The binder covers a mostly helical patch of a probable transposase (IS891/IS1136/IS1341 domain protein) from Kyrpidia sp. Leucines give this surface an oily floor, with charged side chains and a methionine-bearing loop alongside. All structures and outcomes here come from computation rather than measurement, and real binding may differ.

Target sequence: MKTIQAFKFRLCPTPEQESLLSRHAGCARFVWNKALGLQKGRLDAGMPLLSYGDLAKLLTLWRASDEYGFLALGPVHPQQWALKFLDRAIWAD

Starting nanobody: EVQLVESGGGLVQAGGSLRLSCVASGITIGGRELAWYRQPPGNERDWVATILLTFSSYADSVKGRFTVSRDNAKNTLYLQMNSLEPEDTATYYCWDMDDKIWGQGTLVTVSS

Here is the predicted structure of the unmutated complex.
Amino acid sequence: MKTIQAFKFRLCPTPEQESLLSRHAGCARFVWNKALGLQKGRLDAGMPLLSYGDLAKLLTLWRASDEYGFLALGPVHPQQWALKFLDRAIWAD
Amino acid sequence: EVQLVESGGGLVQAGGSLRLSCVASGITIGGRELAWYRQPPGNERDWVATILLTFSSYADSVKGRFTVSRDNAKNTLYLQMNSLEPEDTATYYCWDMDDKIWGQGTLVTVSS
Repeated sequence: MKTIQAFKFRLCPTPEQESLLSRHAGCARFVWNKALGLQKGRLDAGMPLLSYGDLAKLLTLWRASDEYGFLALGPVHPQQWALKFLDRAIWAD
Repeated sequence: EVQLVESGGGLVQAGGSLRLSCVASGITIGGRELAWYRQPPGNERDWVATILLTFSSYADSVKGRFTVSRDNAKNTLYLQMNSLEPEDTATYYCWDMDDKIWGQGTLVTVSS
């Protein structure tokens, strides 16, 4: 029954695992808010909005930067999904 | 006190080139979103180019002819303008998106 226990254990995270998951969600939320602020600023300044592809390039640069390098402590895929959701939300407007 | 000062404008023949400079003081330009705008005589101010980190974007009318760049050591934003056309005649402004500060502008006149 180790397989059943391992599966349940993965669904019920320890306090340490919960902290890691919260940090990853926090990074993705930060990326979404950062990109939203960028897009709003560009709209207000009369610039074209960035595509998802452009935002993905910026995410790579942010994760490598001194200022936002803490994002590299989390997995990139949730952060990329945040940008995809933002892109869909803006264009579905 | 944050200031942006543009320079490098002047009169140039069509097909010619100019390099504009925007020197910043009171801020460090690294990491900031900086842009070039232009205002043709009698018209509204239009976006030209933006740089953020190493990411650059351009208005369709200037793609392939203009290049935005910066030198963080000199705290300076550049706009290299090649293959200039009379329609490029305008006052060129630099813009700091973060603090929403305009420079005073530099006039570029392209004669046919």

Numbering runs sequentially along each chain, not by an antibody scheme. At the start, the binder's CDR2 lies across the target's leucines, and its framework and CDR3 meet the loop around target Met47. Every edit is made in the binder, on the best design so far, called the parent.

## Position 32

Q: Is arginine 32 to histidine favourable or unfavourable for binding?

A: Neither; it is predicted to be neutral. Neither side chain at this CDR1 position keeps a steady hold on the target, so there is probably little to gain or lose. The parent stays.

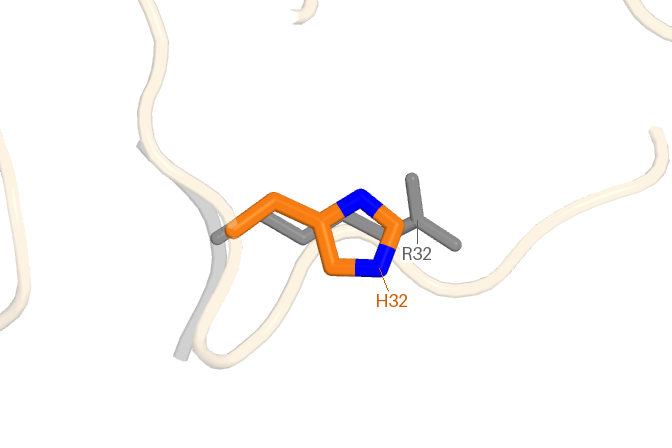
Arginine 32 to histidine, with the old side chain gray and the new one orange; target residues, blue in these close-ups, are too distant to appear. The close-ups each come from a single predicted structure, whose polar contacts are dashed; the text goes by what most predictions agree on, which may be fewer bonds.

## Positions 33 and 53

Q: True or false: glutamate 33 to aspartate, with leucine 53 to valine, strengthens binding.

A: False; predicted binding weakens. In the parent, Glu33 of CDR1 forms a salt bridge with target Arg42, and Leu53 of CDR2 rests on target Leu61. Both replacements are shorter and may fall short of their partners, but the variant cannot be placed reliably and neither edit is isolated. Both are dropped.

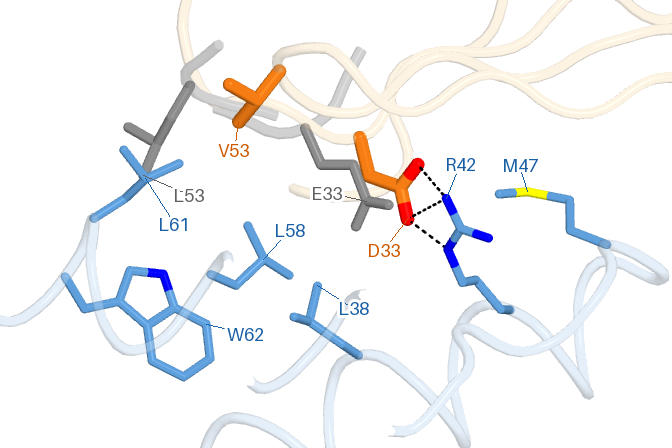
Glutamate 33 to aspartate and leucine 53 to valine, with target Leu38, Arg42, Leu58 and Leu61.

## Position 33

Q: Is glutamate 33 to methionine deleterious to binding?

A: Yes, strongly so in the prediction. Methionine offers length but no negative charge, so it cannot make the salt bridge to target Arg42. No dependable complex emerges, suggesting that this charge pair helps anchor the binder. Glu33 stays.

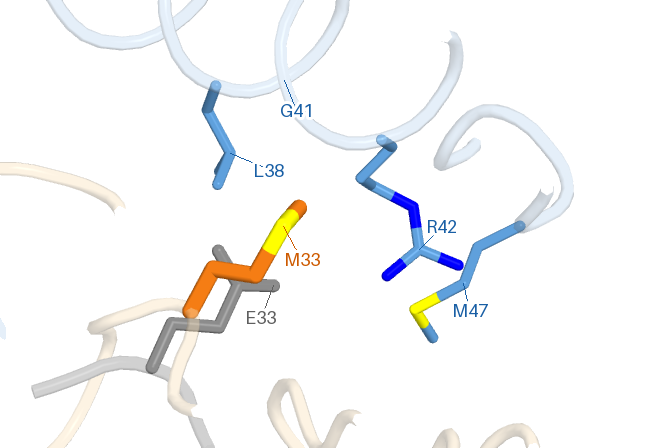
Glutamate 33 to methionine, with target Leu38, Gly41, Arg42 and Met47.

## Position 50

Q: Can I order threonine 50 to proline without worrying about losing binding?

A: No, binding is expected to drop. Thr50, at the start of CDR2, touches target Met47, whereas the proline variant's position is uncertain. Proline restricts the backbone and lacks an amide hydrogen, so it may distort this strand. The edit is discarded.

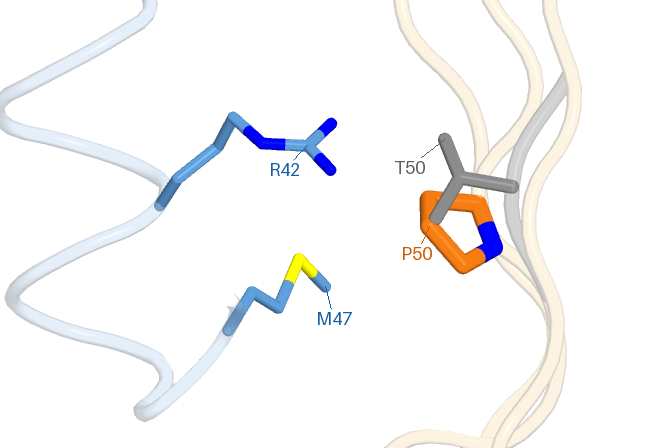
Threonine 50 to proline, with target Arg42 and Met47.

## Position 53

Q: Is leucine 53 to valine, alone, best labelled beneficial, detrimental or neutral?

A: Detrimental, as modelled. Leu53 reaches target Leu61, while the valine variant finds no trustworthy placement. Valine is also hydrophobic, so its shorter reach or its branching near the backbone is the likelier problem. This edit could account for the earlier loss alongside Asp33, leaving aspartate's own effect unknown. Leu53 stays.

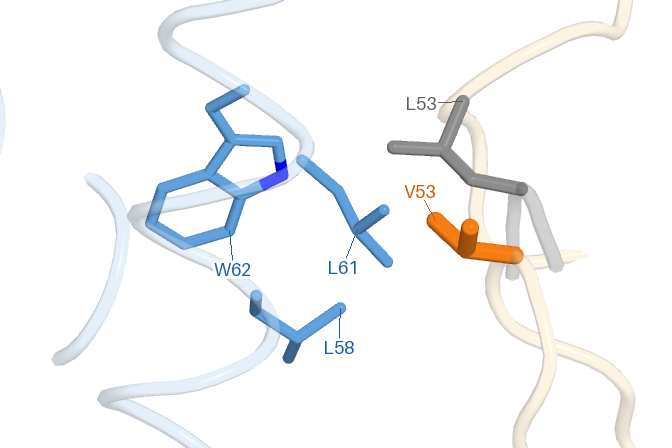
Leucine 53 to valine, with target Leu58, Leu61 and Trp62.

## Positions 55 and 97

Q: Is phenylalanine 55 to tryptophan, with methionine 97 to asparagine, favourable or unfavourable?

A: Unfavourable for predicted binding. In CDR2, Trp55 keeps phenylalanine's contacts with target Leu50, Asp54 and Leu58 and adds Leu61. In CDR3, Met97 lay against target Gly41, Ala45 and Met47, but Asn97 only grazes Gly41. Binder Leu53 gains target Trp62 and Ser65, while binder Thr50 loses target Met47. The binder may have shifted, though neither edit can be singled out. The parent stays.

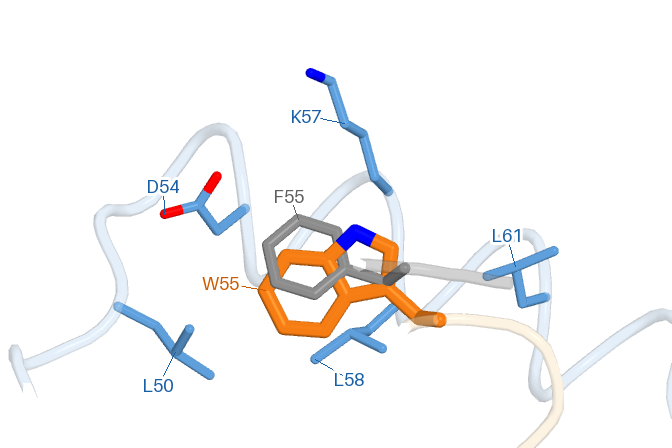
Phenylalanine 55 to tryptophan, with target Leu50, Asp54, Leu58 and Leu61.

## Position 55

Q: True or false: phenylalanine 55 to proline strengthens binding.

A: False; computed binding is much weaker. Phe55 covers target Leu50, Asp54 and Leu58, and the proline variant has no reliable fit. Proline probably cannot span that patch and may also bend CDR2. It is not kept.

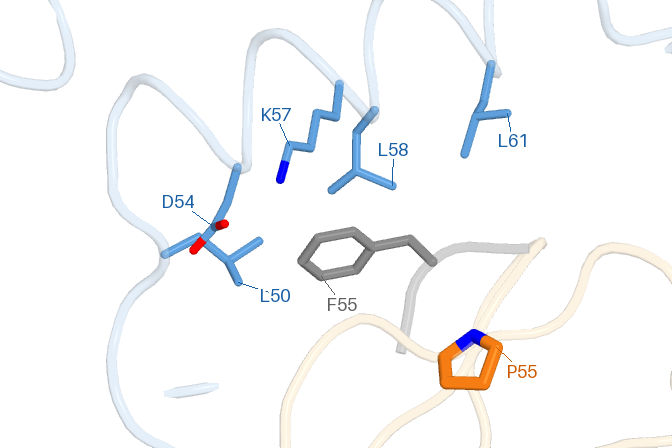
Phenylalanine 55 to proline, overlaid on the parent's pose, with target Leu50, Asp54 and Leu58.

## Position 55 again

Q: Is phenylalanine 55 to leucine deleterious to binding?

A: No; it is predicted to be advantageous. Leucine meets target Leu50, Asp54 and Leu58 just as phenylalanine does, so the contacts do not explain the gain. A flexible aliphatic side chain may nestle among the leucines more easily than a flat ring. This variant becomes the parent.

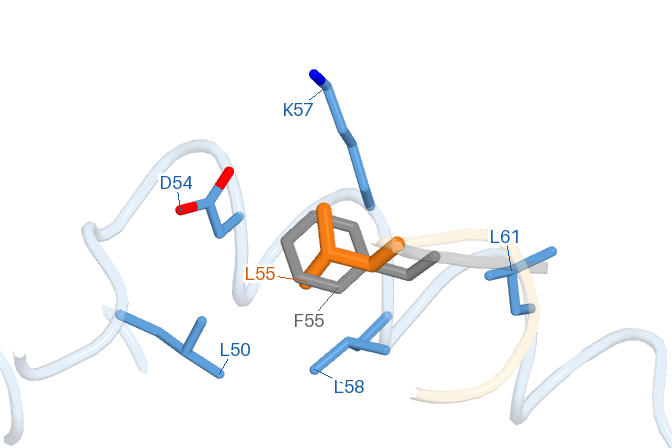
Phenylalanine 55 to leucine, with target Leu50, Asp54 and Leu58.

## Position 52

Q: Can I order leucine 52 to isoleucine without risking binding?

A: Yes, predicted binding holds steady. Both isomers sit in CDR2 against target Leu38 and Leu58, an oily spot that seems to accept either shape. With nothing gained, Leu52 stays.

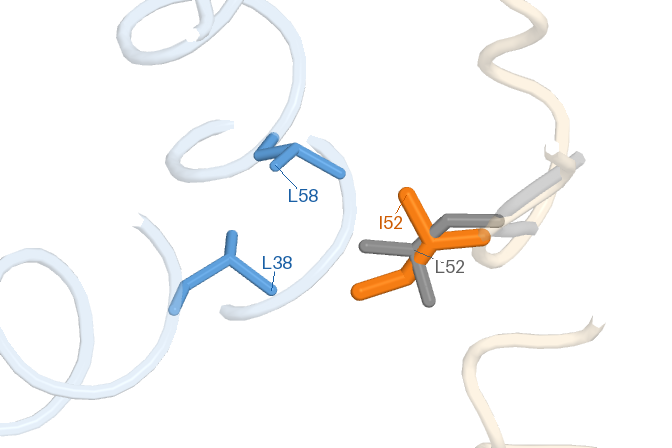
Leucine 52 to isoleucine, with target Leu38 and Leu58.

## Back to position 50

Q: Which label fits threonine 50 to valine: beneficial, detrimental or neutral?

A: Neutral, by prediction. Valine has nearly threonine's shape and keeps the contact with target Met47, so the hydroxyl seems dispensable. The parent's hydrogen bond from binder Ser57 to target Arg42 disappears without evident net cost. Thr50 stays.

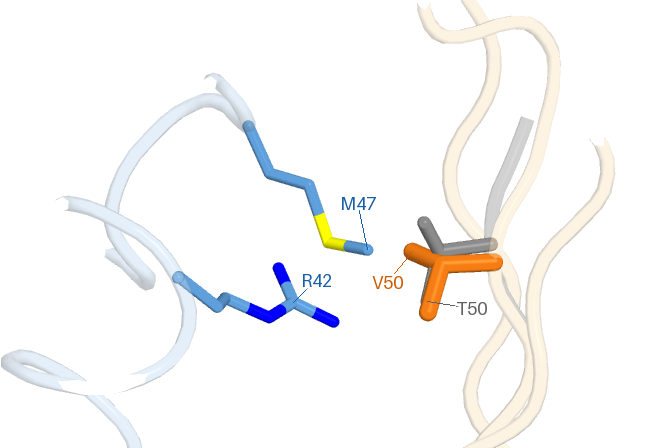
Threonine 50 to valine, with target Arg42 and Met47.

## Position 50 once more

Q: Is threonine 50 to proline favourable or unfavourable in the Leu55 parent?

A: Strongly unfavourable, as computed. The threonine touches target Met47, but the proline variant again cannot be positioned with confidence. Since valine is tolerated, backbone distortion is a better explanation than the missing hydroxyl. The parent stays.

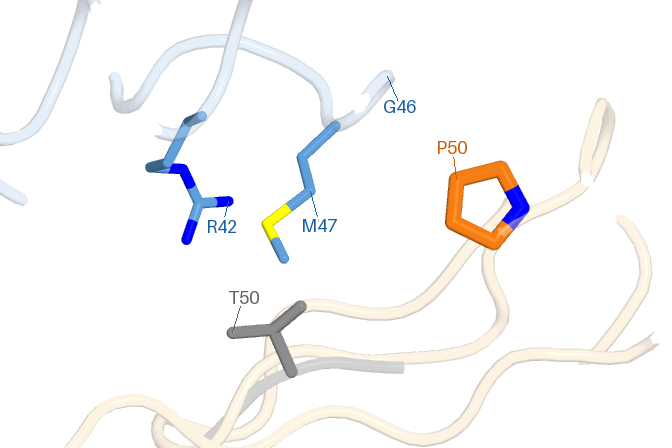
Threonine 50 to proline, overlaid on the parent's pose, with target Arg42, Gly46 and Met47.

## Positions 57 and 97

Q: True or false: serine 57 to alanine, with methionine 97 to valine, strengthens binding.

A: False; predicted binding falls sharply. Alanine lacks the hydroxyl that Ser57 of CDR2 offers target Arg42, and valine has less reach than Met97 toward target Gly41, Ala45 and Met47. The modelled complex is too uncertain to show which matters more, and both edits are dropped.

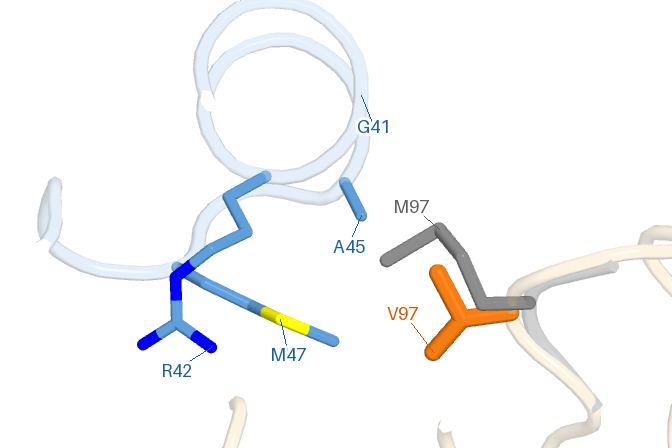
Methionine 97 to valine, overlaid on the parent's pose, with target Gly41, Arg42, Ala45 and Met47.

## Position 97

Q: Is methionine 97 to asparagine, alone, deleterious to binding?

A: No; it is expected to help. Asn97 gives up target Ala45, keeps Met47 and hydrogen-bonds to the backbone of Gly41. Glycine leaves its backbone accessible, which plausibly suits a small polar amide. That bond was absent alongside Trp55, so the benefit may depend on the rest of the interface. This variant becomes the parent.

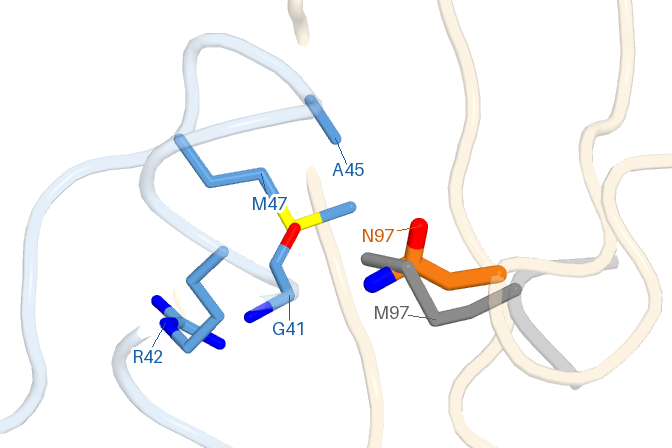
Methionine 97 to asparagine, with target Gly41, Arg42, Ala45 and Met47.

## Back to position 53

Q: Can I order leucine 53 to glutamate without losing binding?

A: Yes, binding is expected to hold. Glutamate keeps the contact with target Leu61 and adds Leu58, perhaps using its carbon stem while its charge stays in water. Set beside valine's result, this suggests that reach matters more here than hydrophobicity. Leu53 is retained.

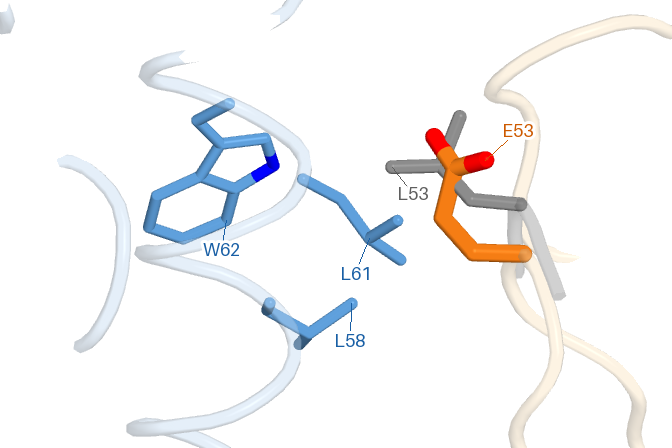
Leucine 53 to glutamate, with target Leu58, Leu61 and Trp62.

## Positions 53 and 57

Q: Is leucine 53 to glutamate, with serine 57 to asparagine, beneficial, detrimental or neutral?

A: Neutral in the prediction. Glu53 again extends the contact from target Leu61 to Leu58, and Asn57 preserves serine's hydrogen bond to target Arg42. One polar group apparently stands in for another. Neither edit is carried forward.

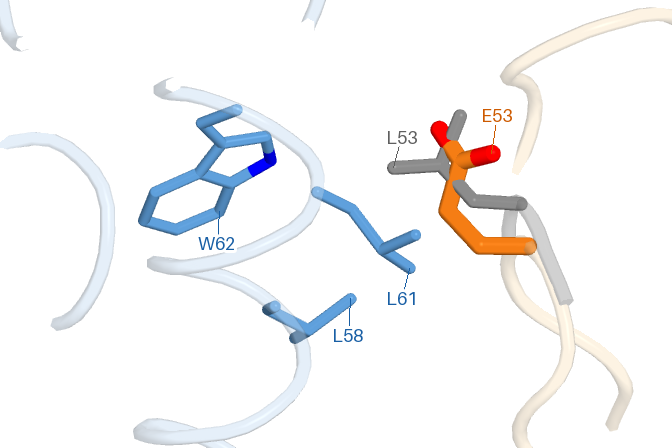
Leucine 53 to glutamate, with target Leu58, Leu61 and Trp62.

## Positions 54 and 57

Q: Is threonine 54 to isoleucine, with serine 57 to histidine, favourable or unfavourable?

A: Favourable, as modelled. In CDR2, Thr54 only brushes target Leu61, whereas the larger, oilier Ile54 settles against it. His57 keeps the hydrogen bond to target Arg42 and also bonds to target Asp54, which suits a ring able to both donate and accept. Binder Leu53 gains target Leu58 too. The credit cannot be divided, and both edits enter the new parent.

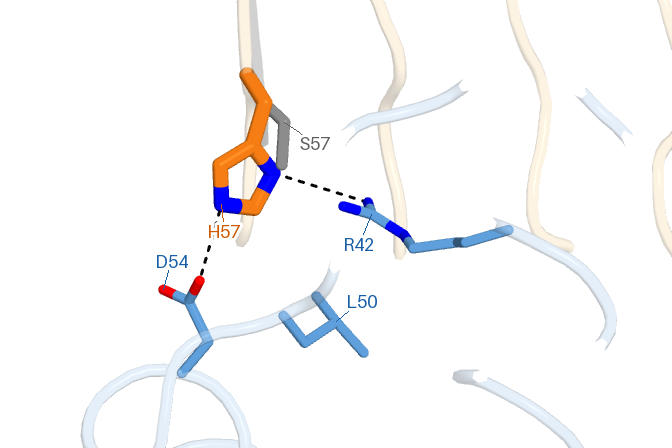
Serine 57 to histidine, with target Arg42, Leu50 and Asp54.

## Positions 30 and 55

Q: True or false: glycine 30 to alanine, with leucine 55 to valine, strengthens binding.

A: False; predicted binding is much weaker. Position 30, in CDR1, has no stable target contact either way. Leu55 lies against target Asp54, Lys57 and Leu58, and the shorter valine loses Lys57. Poorer filling there is plausible, though this pair alone cannot exclude a change in CDR1's shape. The parent stays.

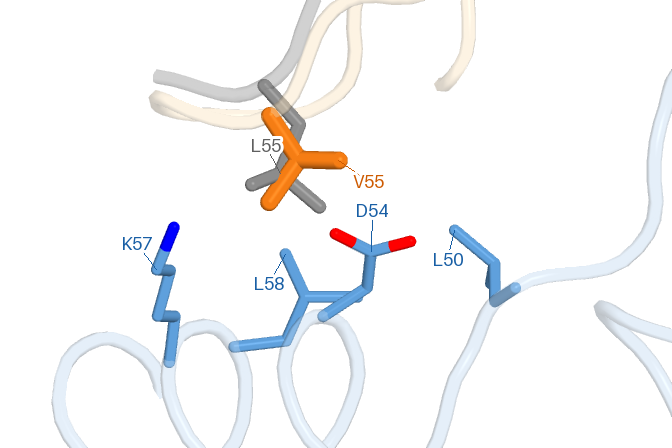
Leucine 55 to valine, with target Leu50, Asp54, Lys57 and Leu58.

## Position 30

Q: Is glycine 30 to alanine, alone, deleterious to binding?

A: No, it is predicted to be neutral. Neither residue engages the target steadily. This points to Val55 as the likely cause of the previous loss. Gly30 stays.

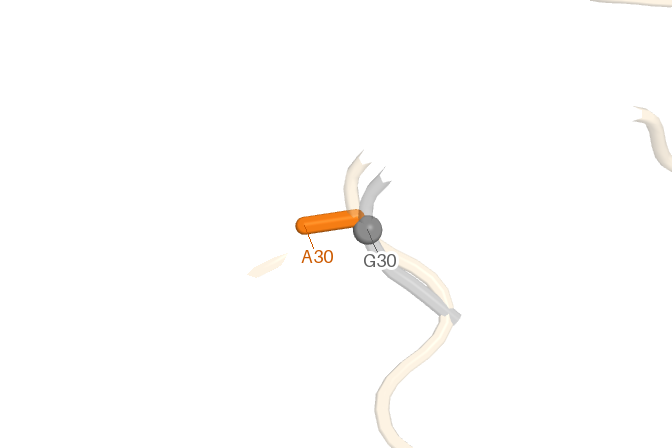
Glycine 30 to alanine, with no target residue near enough to draw.

## What the predictions favor

The best design carries threonine 54 to isoleucine, phenylalanine 55 to leucine, serine 57 to histidine and methionine 97 to asparagine. Its predicted binding is far better than the starting design's, with moderate confidence in the interface.

Final sequence: EVQLVESGGGLVQAGGSLRLSCVASGITIGGRELAWYRQPPGNERDWVATILLILSHYADSVKGRFTVSRDNAKNTLYLQMNSLEPEDTATYYCWDNDDKIWGQGTLVTVSS

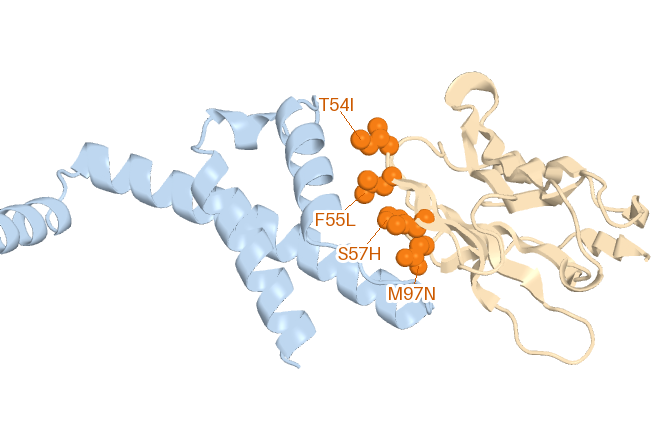
The final complex, with the target pale blue, the binder pale orange and the changed side chains as orange spheres.

The predictions favor an aliphatic CDR2 over the target's Leu38, Leu58 and Leu61. That means leucine or isoleucine at binder position 52, a side chain with the reach of leucine or glutamate at 53, and leucine at 55. Isoleucine at 54 is favored together with histidine at 57.

Around that core, they favor matched polar partners: binder Glu33 for target Arg42, His57 for target Arg42 and Asp54, and Asn97 for the backbone of target Gly41. Target Met47 is cradled by the unedited framework residues Tyr37 and Trp47, with threonine or valine at binder position 50.

The changes to avoid in the binder are proline at 50 or 55, valine at 53 and probably 55, and loss of the charge at 33. Tryptophan at 55, aspartate at 33, alanine at 57 and valine at 97 remain suspect, having been tried only in pairs that weaken predicted binding.